Shaping a minibinder for an Escherichia fimbrial protein

The target is a fimbrial protein from Escherichia, possibly just one domain of it.

Target sequence: MLSKKNAIIPTTGISEYAFWCIIELCSVRSDKVIKALYEYMVLKHSRNVSCNNNGVSNGYFGCCLAKVEHVIRIVEELLSHHNGAAKKEDLAVIEK

The site is mostly helical. It offers aromatic and aliphatic side chains (Tyr17, Trp20, Ile23, Ile34, Tyr38), charged ones (Glu16, Glu24, Asp31, Lys35) and a loop carrying Val28 and Arg29.

Starting 64-residue minibinder: SLEEIKEEAIEKAKELRELMIEKGLSKKQAEKRKKFYSDMVRDAKSEEEVREWLKKIEEAIGLL

Here is the predicted structure of the unmutated complex.
Amino acid sequence: MLSKKNAIIPTTGISEYAFWCIIELCSVRSDKVIKALYEYMVLKHSRNVSCNNNGVSNGYFGCCLAKVEHVIRIVEELLSHHNGAAKKEDLAVIEK
Amino acid sequence: SLEEIKEEAIEKAKELRELMIEKGLSKKQAEKRKKFYSDMVRDAKSEEEVREWLKKIEEAIGLL
């Protein structure tokens, strides 16, 4: 698969809408982790502050964040593939 | 009062949950979001902070 994406979805500074989409995809169960992830990803608090404020160990947060980052990369791959398919479709129209 | 605005915001979070379910989103996700906003409202220390959360809940409803 060819990667043509110009940007990587950041793990911090995302919108609330994007955050909740990601939480749905990741099936995060812990209320404390959800709050820590929100502080980190949406409010751009440091990892240490986000974990401390919500009683989440740094190691466990790291495991959860890695799962989130993996999902984000899959979404980026799907978007990149979709854009490539759209370009092929445009070329096919021209052939007529 | 602070308690009155908190009650209003929590009611709005419950409304968000019901609208999410009506739109076909999972009950688990609707409950997660309702609980998240409710917890943030309950922990808030000022009317200004509660009104900021109320606004976020209202914006979430508007995007459904």
């Amino acid at each position: 698969m060819l990667s043509k994406k110009n940007a990587i979805i950041p793990t911090t500074g995302i919108s609330e809408y994007a955050f909740w989409c990601i939480i749905e995809l990741c099936s995060v169960r812990s209320d404390k982790v959800i709050k820590a992830l929100y502080e980190y990803m949406v409010l751009k608090h440091s990892r240490n502050v986000s974990c401390n404020n919500n009683g989440v160990s740094n190691g466990y947060f790291g495991c959860c964040l890695a799962k989130v980052e993996h999902v984000i990369r899959i979404v980026e791959e799907l978007l990149s593939h979709h854009n490539g398919a759209a370009k092929k479709e445009d070329l096919a129209v021209i052939e007529k | 009062s602070l308690e009155e605005i908190k009650e209003e915001a929590i009611e709005k979070a419950k409304e968000l949950r019901e609208l999410m379910i009506e739109k076909g989103l999972s009950k688990k996700q609707a409950e997660k979001r309702k609980k998240f906003y409710s917890d943030m409202v309950r922990d808030a220390k000022s009317e200004e902070e509660v009104r900021e959360w109320l606004k976020k809940i209202e914006e979430a409803i508007g995007l459904l």

All structures and binding outcomes here come from computer prediction, not experiment. Each variant is built on and compared with the template, the best design so far, and every change is in the binder.

1. Q: What does Q29F+K32L do? Gln29 hydrogen-bonds to the backbone of target Trp20 and touches Glu24, while Lys32 bonds to the backbone of target Val28 and touches Ile34. A: Predicted affinity increases, and this becomes the template. Phe29 rests on the target's Trp20, Ile23 and Glu24, and Leu32 on its Asp31 and Ile34. Nonpolar packing probably outweighs the lost hydrogen bonds, though the two changes share the credit.

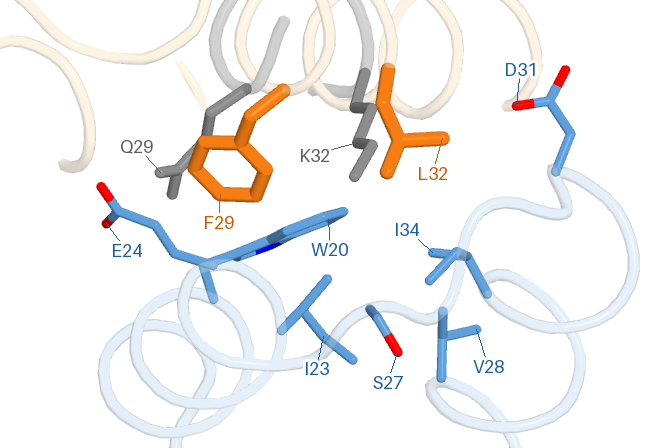
Q29F+K32L near target Trp20, Ile23 and Ile34, with old side chains gray, new ones orange and target residues blue. Here and below, any dashes link polar atoms that lie close in one sampled model; the text counts only contacts that most of the models share.

2. Q: How does K28F+K35P fare? In the binder's second helix, Lys28 sits near the like-charged target Arg29, and Lys35 forms a salt bridge with target Asp31. A: The predicted loss is large, with no reliable binding arrangement. Proline cannot keep that bridge and tends to disrupt helices, making it the likelier culprit.

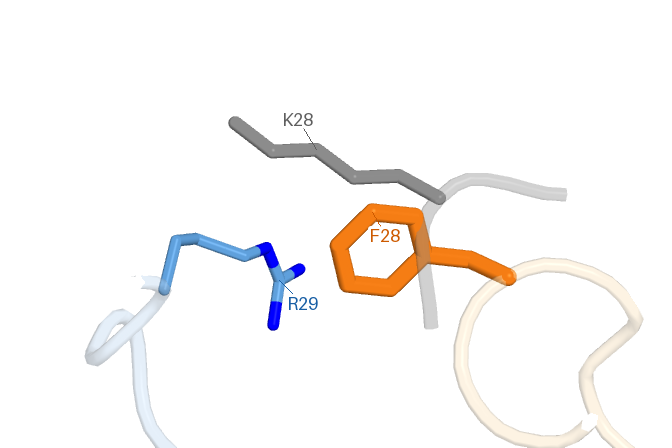
K28F beside target Arg29.

3. Q: What happens with F29M, replacing the ring that lies on target Trp20, Ile23 and Glu24? A: Predicted affinity decreases. Met29 keeps only Glu24 of those partners, and binder Leu32 loses target Asp31. A flexible chain apparently covers this patch less well than a flat ring.

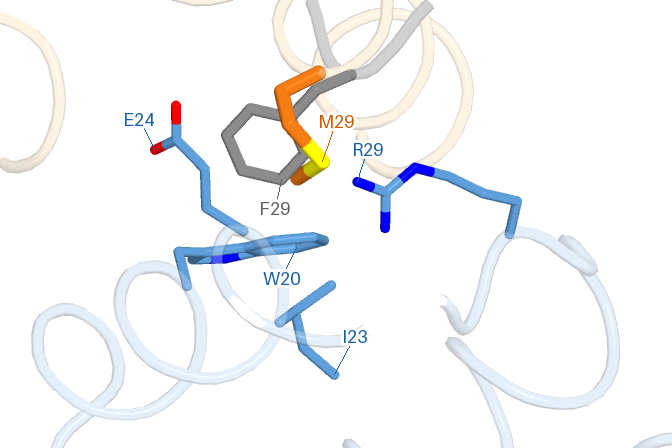
F29M with target Trp20, Ile23 and Glu24.

4. Q: And F36L, where the second helix meets the target's Trp20, Lys35 and Tyr38? A: It is predicted to impair binding severely. Leu36 reaches the same residues, but binder Phe29 loses target Trp20 and binder Lys35 loses its bridge to target Asp31. Despite new contacts around binder positions 25 to 28, the smaller side chain seems to seat the helix less well.

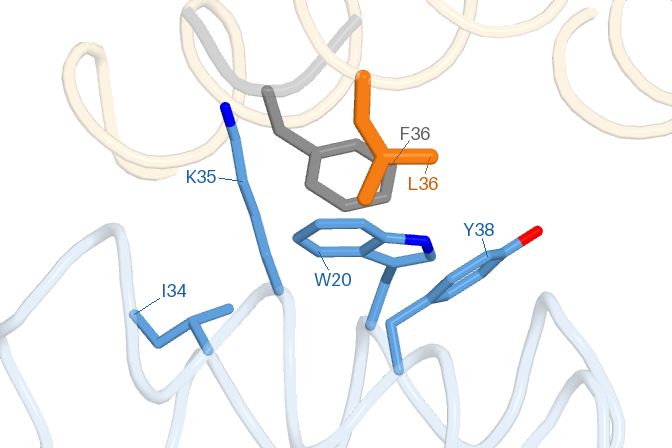
F36L among target Trp20, Ile34, Lys35 and Tyr38.

5. Q: What comes of F29A+F36A, trimming two rings that both contact target Trp20? A: Predicted affinity falls sharply, and the binder cannot be placed with confidence. Two methyl groups presumably bury too little of the target's nonpolar surface.

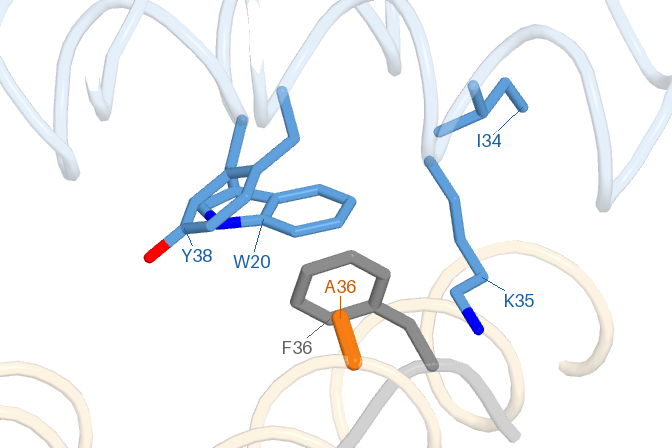
F36A with target Trp20, Ile34, Lys35 and Tyr38.

6. Q: What about L25E+F36L? Loop residue Leu25 only grazes target Glu24, while Phe36 contacts target Trp20, Lys35 and Tyr38. A: The result is a predicted loss. Glu25 sits near the like-charged Glu24, and Leu36 adds target Ile34 to its partners. The loss is milder than with F36L alone, so charge repulsion cannot simply be blamed, and the contacts leave the difference unexplained.

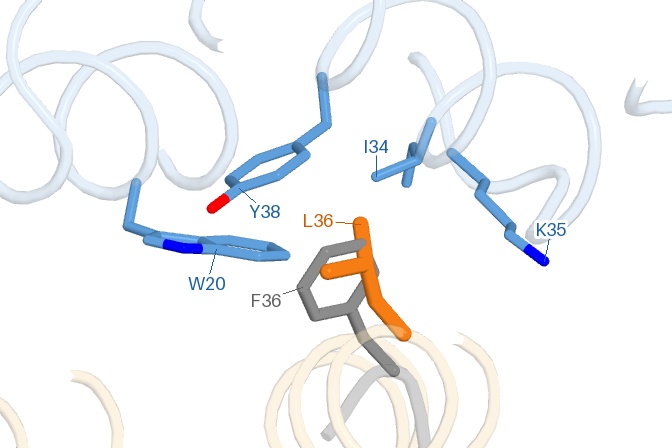
F36L and the neighboring target Trp20, Ile34, Lys35 and Tyr38.

7. Q: How does L25K affect that glancing contact with target Glu24? A: It is predicted to improve binding and joins the template. Lys25 lies against Glu24 and forms a salt bridge with it, probably turning a marginal contact into a useful one.

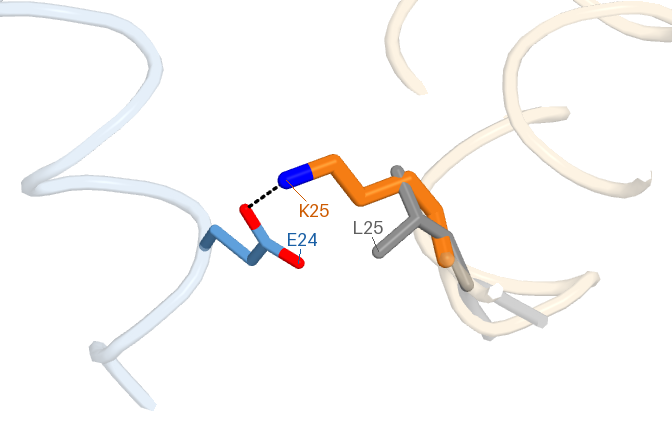
L25K beside target Glu24.

8. Q: What follows from R33S+K35F? Binder Arg33 leans on target Trp20, and binder Lys35 pairs with target Asp31. A: A large predicted loss follows. Ser33 and Phe35 scarcely reach those partners. Either the missing packing or the missing salt bridge could be responsible.

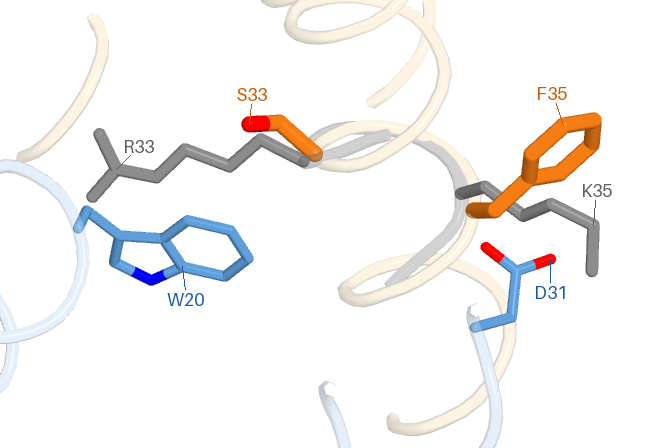
R33S+K35F with target Trp20 and Asp31.

9. Q: What does R33E+K35R do at the same contacts with target Trp20 and Asp31? A: Predicted affinity drops steeply, leaving no dependable complex. Arginine preserves the charge at 35, so suspicion falls on Glu33, which lacks arginine's long, cationic surface for an aromatic partner. Neither change is tested alone.

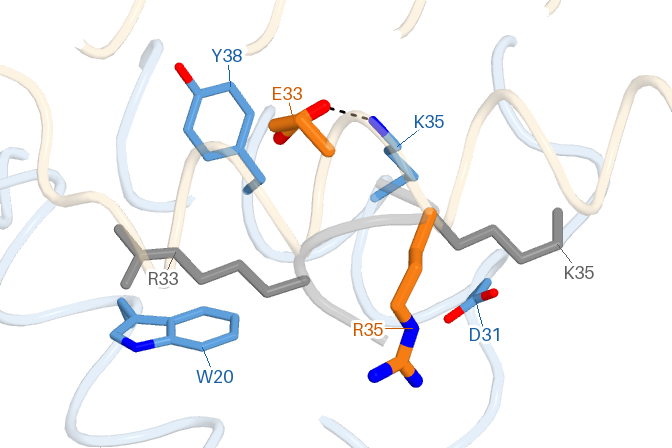
R33E+K35R near target Trp20, Asp31, Lys35 and Tyr38.

10. Q: How does R33W+F36Y turn out? Both original residues touch target Trp20, and Phe36 also meets target Lys35 and Tyr38. A: The pair is predicted to impair binding badly, and its placement is uncertain. A bulky indole and an added hydroxyl may crowd the space around Trp20.

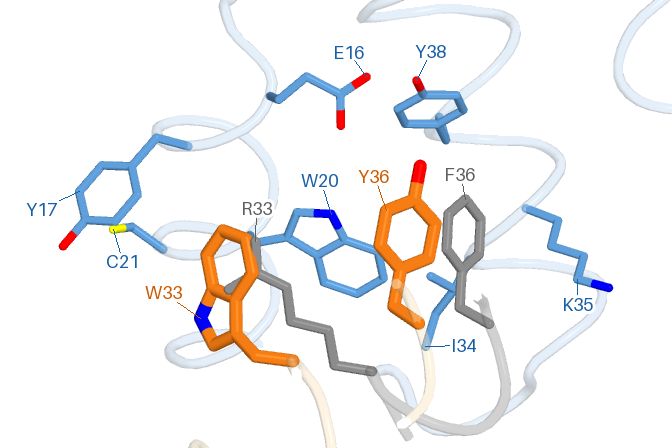
R33W+F36Y with target residues including Trp20, Ile34, Lys35 and Tyr38.

11. Q: What is the effect of L32W+D39G? Leu32 now touches target Arg29 and Ile34, while Asp39 bridges to target Lys35 and lies near the like-charged target Asp31. A: Predicted affinity decreases greatly. Trp32 adds target Ser27 and Val28, but Gly39 makes no lasting contact, and binder Asp43 takes over the bridge. Glycine may loosen the helix, or tryptophan may be too bulky.

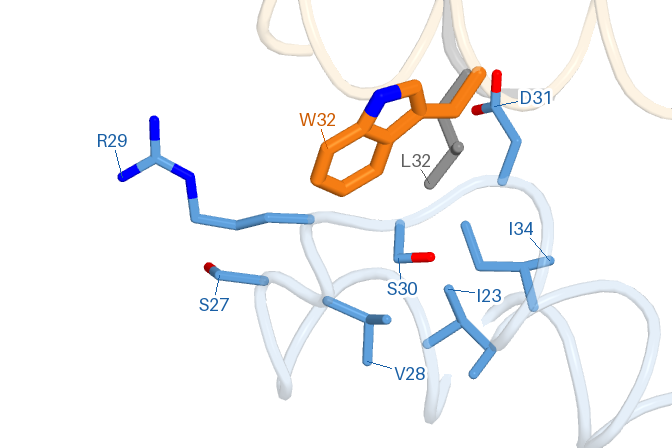
L32W near target Ser27, Val28, Arg29 and Ile34.

12. Q: Where does F29K+Y37I lead? Phe29 covers target Trp20, Ile23 and Glu24, and Tyr37 hydrogen-bonds to target Glu16. A: It brings a heavy predicted loss. Lys29 bonds to the target backbone at Ile23, Glu24 and Cys26 but misses Trp20, and Ile37 holds no stable contact. Binder Lys25 also loses its salt bridge and binder Trp53 leaves target Tyr38, suggesting a wider disturbance.

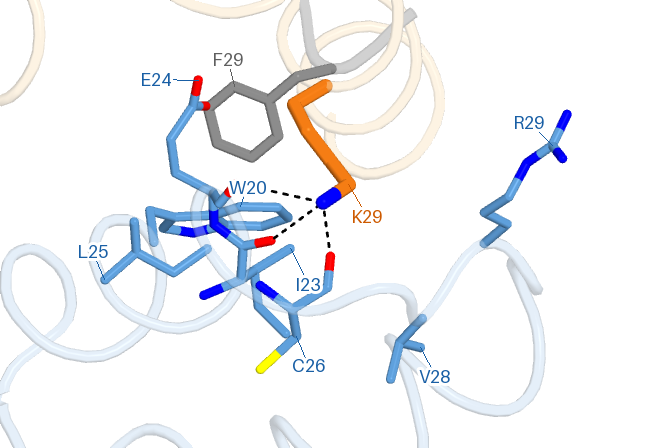
F29K with target Trp20, Ile23, Glu24 and Cys26.

13. Q: What about F29N+L63N, changing the ring on target Trp20 and Ile23 along with a third-helix leucine on target Tyr17? A: Predicted affinity declines. Asn63 still touches Tyr17, whereas Asn29 trades its packing for a hydrogen bond to target Arg29. That trade is the likelier cause.

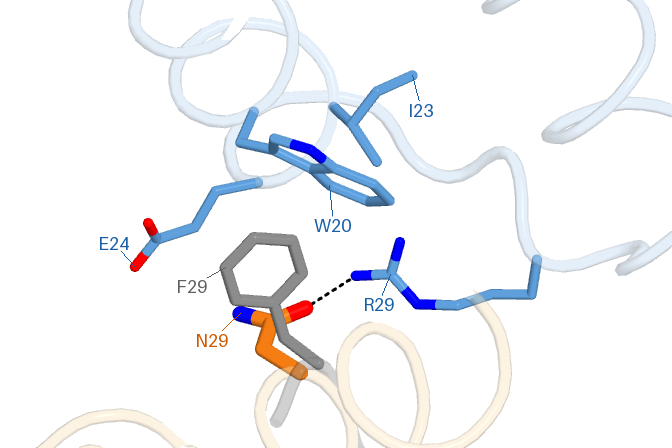
F29N near target Trp20, Ile23, Glu24 and Arg29.

14. Q: How does F29K+F36L fare, replacing both phenylalanines that contact target Trp20? A: The predicted loss is large. Lys29 again bonds to the target backbone and Leu36 keeps the old partners, but binder Lys35 loses target Asp31 and sits near the like-charged target Lys35. That bridge also breaks with F36L alone, hinting that the ring at 36 helps position it.

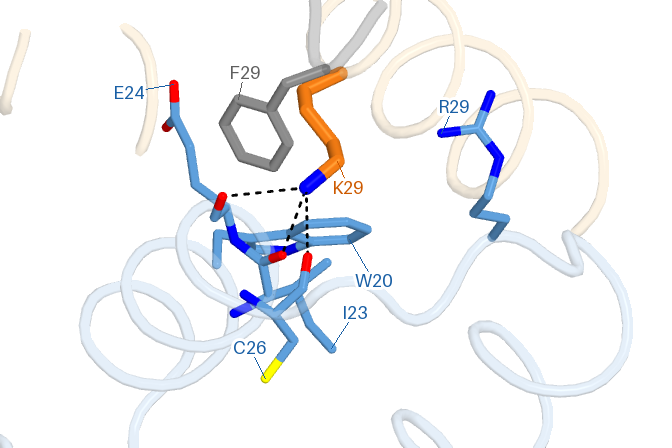
F29K beside target Trp20, Ile23, Glu24 and Cys26.

15. Q: What does F36I do against the target's Trp20, Lys35 and Tyr38? A: It is predicted to impair binding. Ile36 gains target Ile34 but misses Tyr38, and the bridge to target Lys35 passes from binder Asp39 to Asp43. Together with the leucine result, this suggests that nonpolar character alone cannot replace the ring's shape.

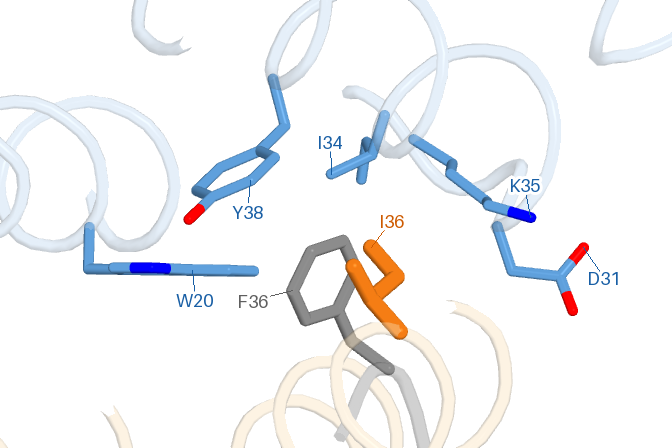
F36I among target Trp20, Ile34, Lys35 and Tyr38.

16. Q: What happens with F29W+R33W? Both original residues touch target Trp20, with Phe29 extending to target Ile23 and Glu24. A: Predicted affinity decreases sharply. The tryptophans keep those partners, and binder Lys25 stops packing against target Glu24. The contacts hardly explain so large a loss, though crowding is possible.

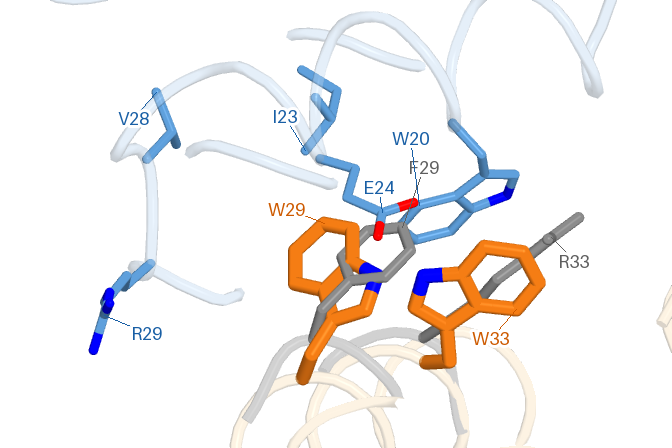
F29W+R33W with target Trp20, Ile23 and Glu24.

17. Q: And K25H+D39W, replacing residues that form salt bridges with target Glu24 and Lys35, respectively? A: Predicted affinity is essentially unchanged, so the template stays. His25 hydrogen-bonds to Glu24, and Trp39 spreads over the target's Asp31, Lys32 and Lys35. These contacts may compensate for the two bridges.

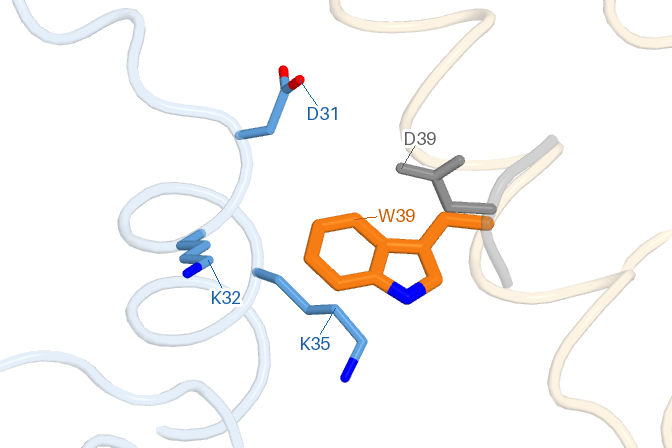
D39W with target Asp31, Lys32 and Lys35.

18. Q: What comes of A60G+L63Q in the third helix? Ala60 has no persistent target contact, and Leu63 rests on target Tyr17. A: There is a predicted gain, and both changes enter the template. Gly60 still makes no regular contact and Gln63 still rests on Tyr17, so the contacts explain neither the gain nor which change provides it.

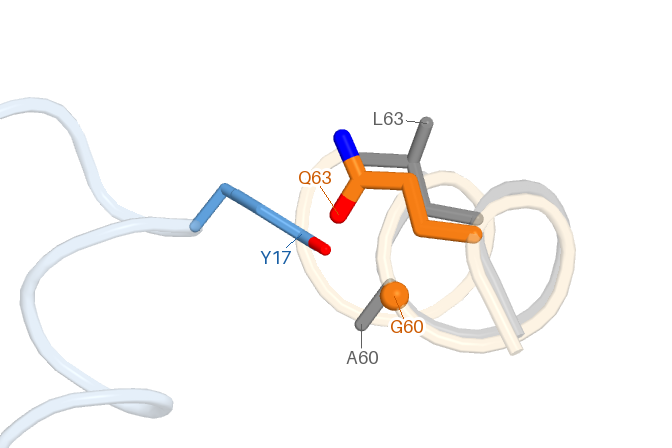
A60G+L63Q with target Tyr17.

19. Q: What does F29K do by itself, replacing the ring on target Trp20, Ile23 and Glu24? A: Predicted affinity decreases. Lys29 bonds to the target backbone at Ile23, Cys26 and Val28 but packs only against Glu24. Those bonds apparently cannot make up for the lost nonpolar cover.

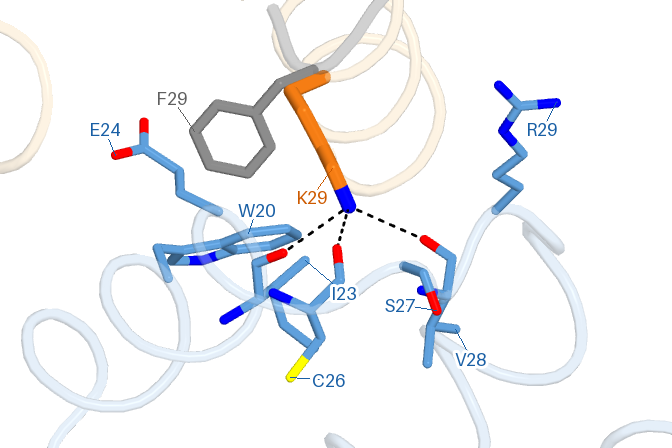
F29K near target Trp20, Ile23, Glu24, Cys26 and Val28.

The best design is variant 18, carrying L25K+Q29F+K32L+A60G+L63Q. Its interface is modelled with confidence, and its predicted binding is far better than the starting design's.

Final sequence: SLEEIKEEAIEKAKELRELMIEKGKSKKFAELRKKFYSDMVRDAKSEEEVREWLKKIEEGIGQL

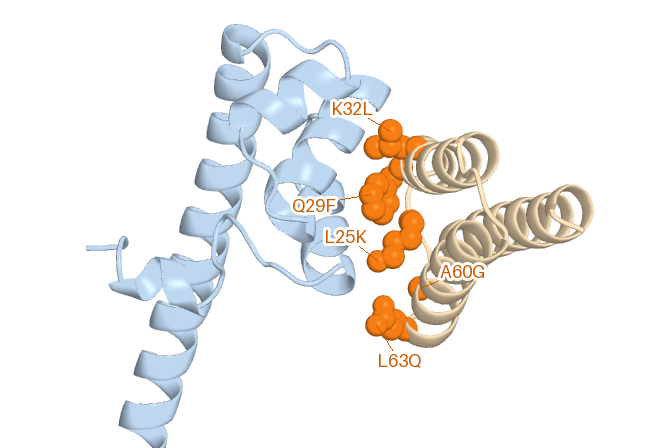
The final complex, with the target pale blue, the binder pale orange and side chains that differ from the start as orange spheres.

The predictions favor phenylalanine at binder positions 29 and 36, the first covering target Trp20 and Ile23, the second meeting target Trp20, Lys35 and Tyr38. Single changes support both. They also favor keeping binder Leu32 on target Ile34, Arg33 on target Trp20 and Tyr37 bonded to target Glu16, although these are only tested in pairs.

Around this core, the favored design has complementary charges: binder Lys25 with target Glu24, binder Lys35 with target Asp31, and binder Asp39 with target Lys35. Histidine at 25 and tryptophan at 39 are tolerated together. From the third helix, Trp53, Lys56 and Gln63 meet the target's Tyr38, Glu16 and Tyr17, respectively.

The predictions argue against aliphatic or polar replacements for either phenylalanine, even when these add hydrogen bonds. With less certainty, they also disfavor extra bulk around target Trp20, and proline or glycine within the binder's second helix.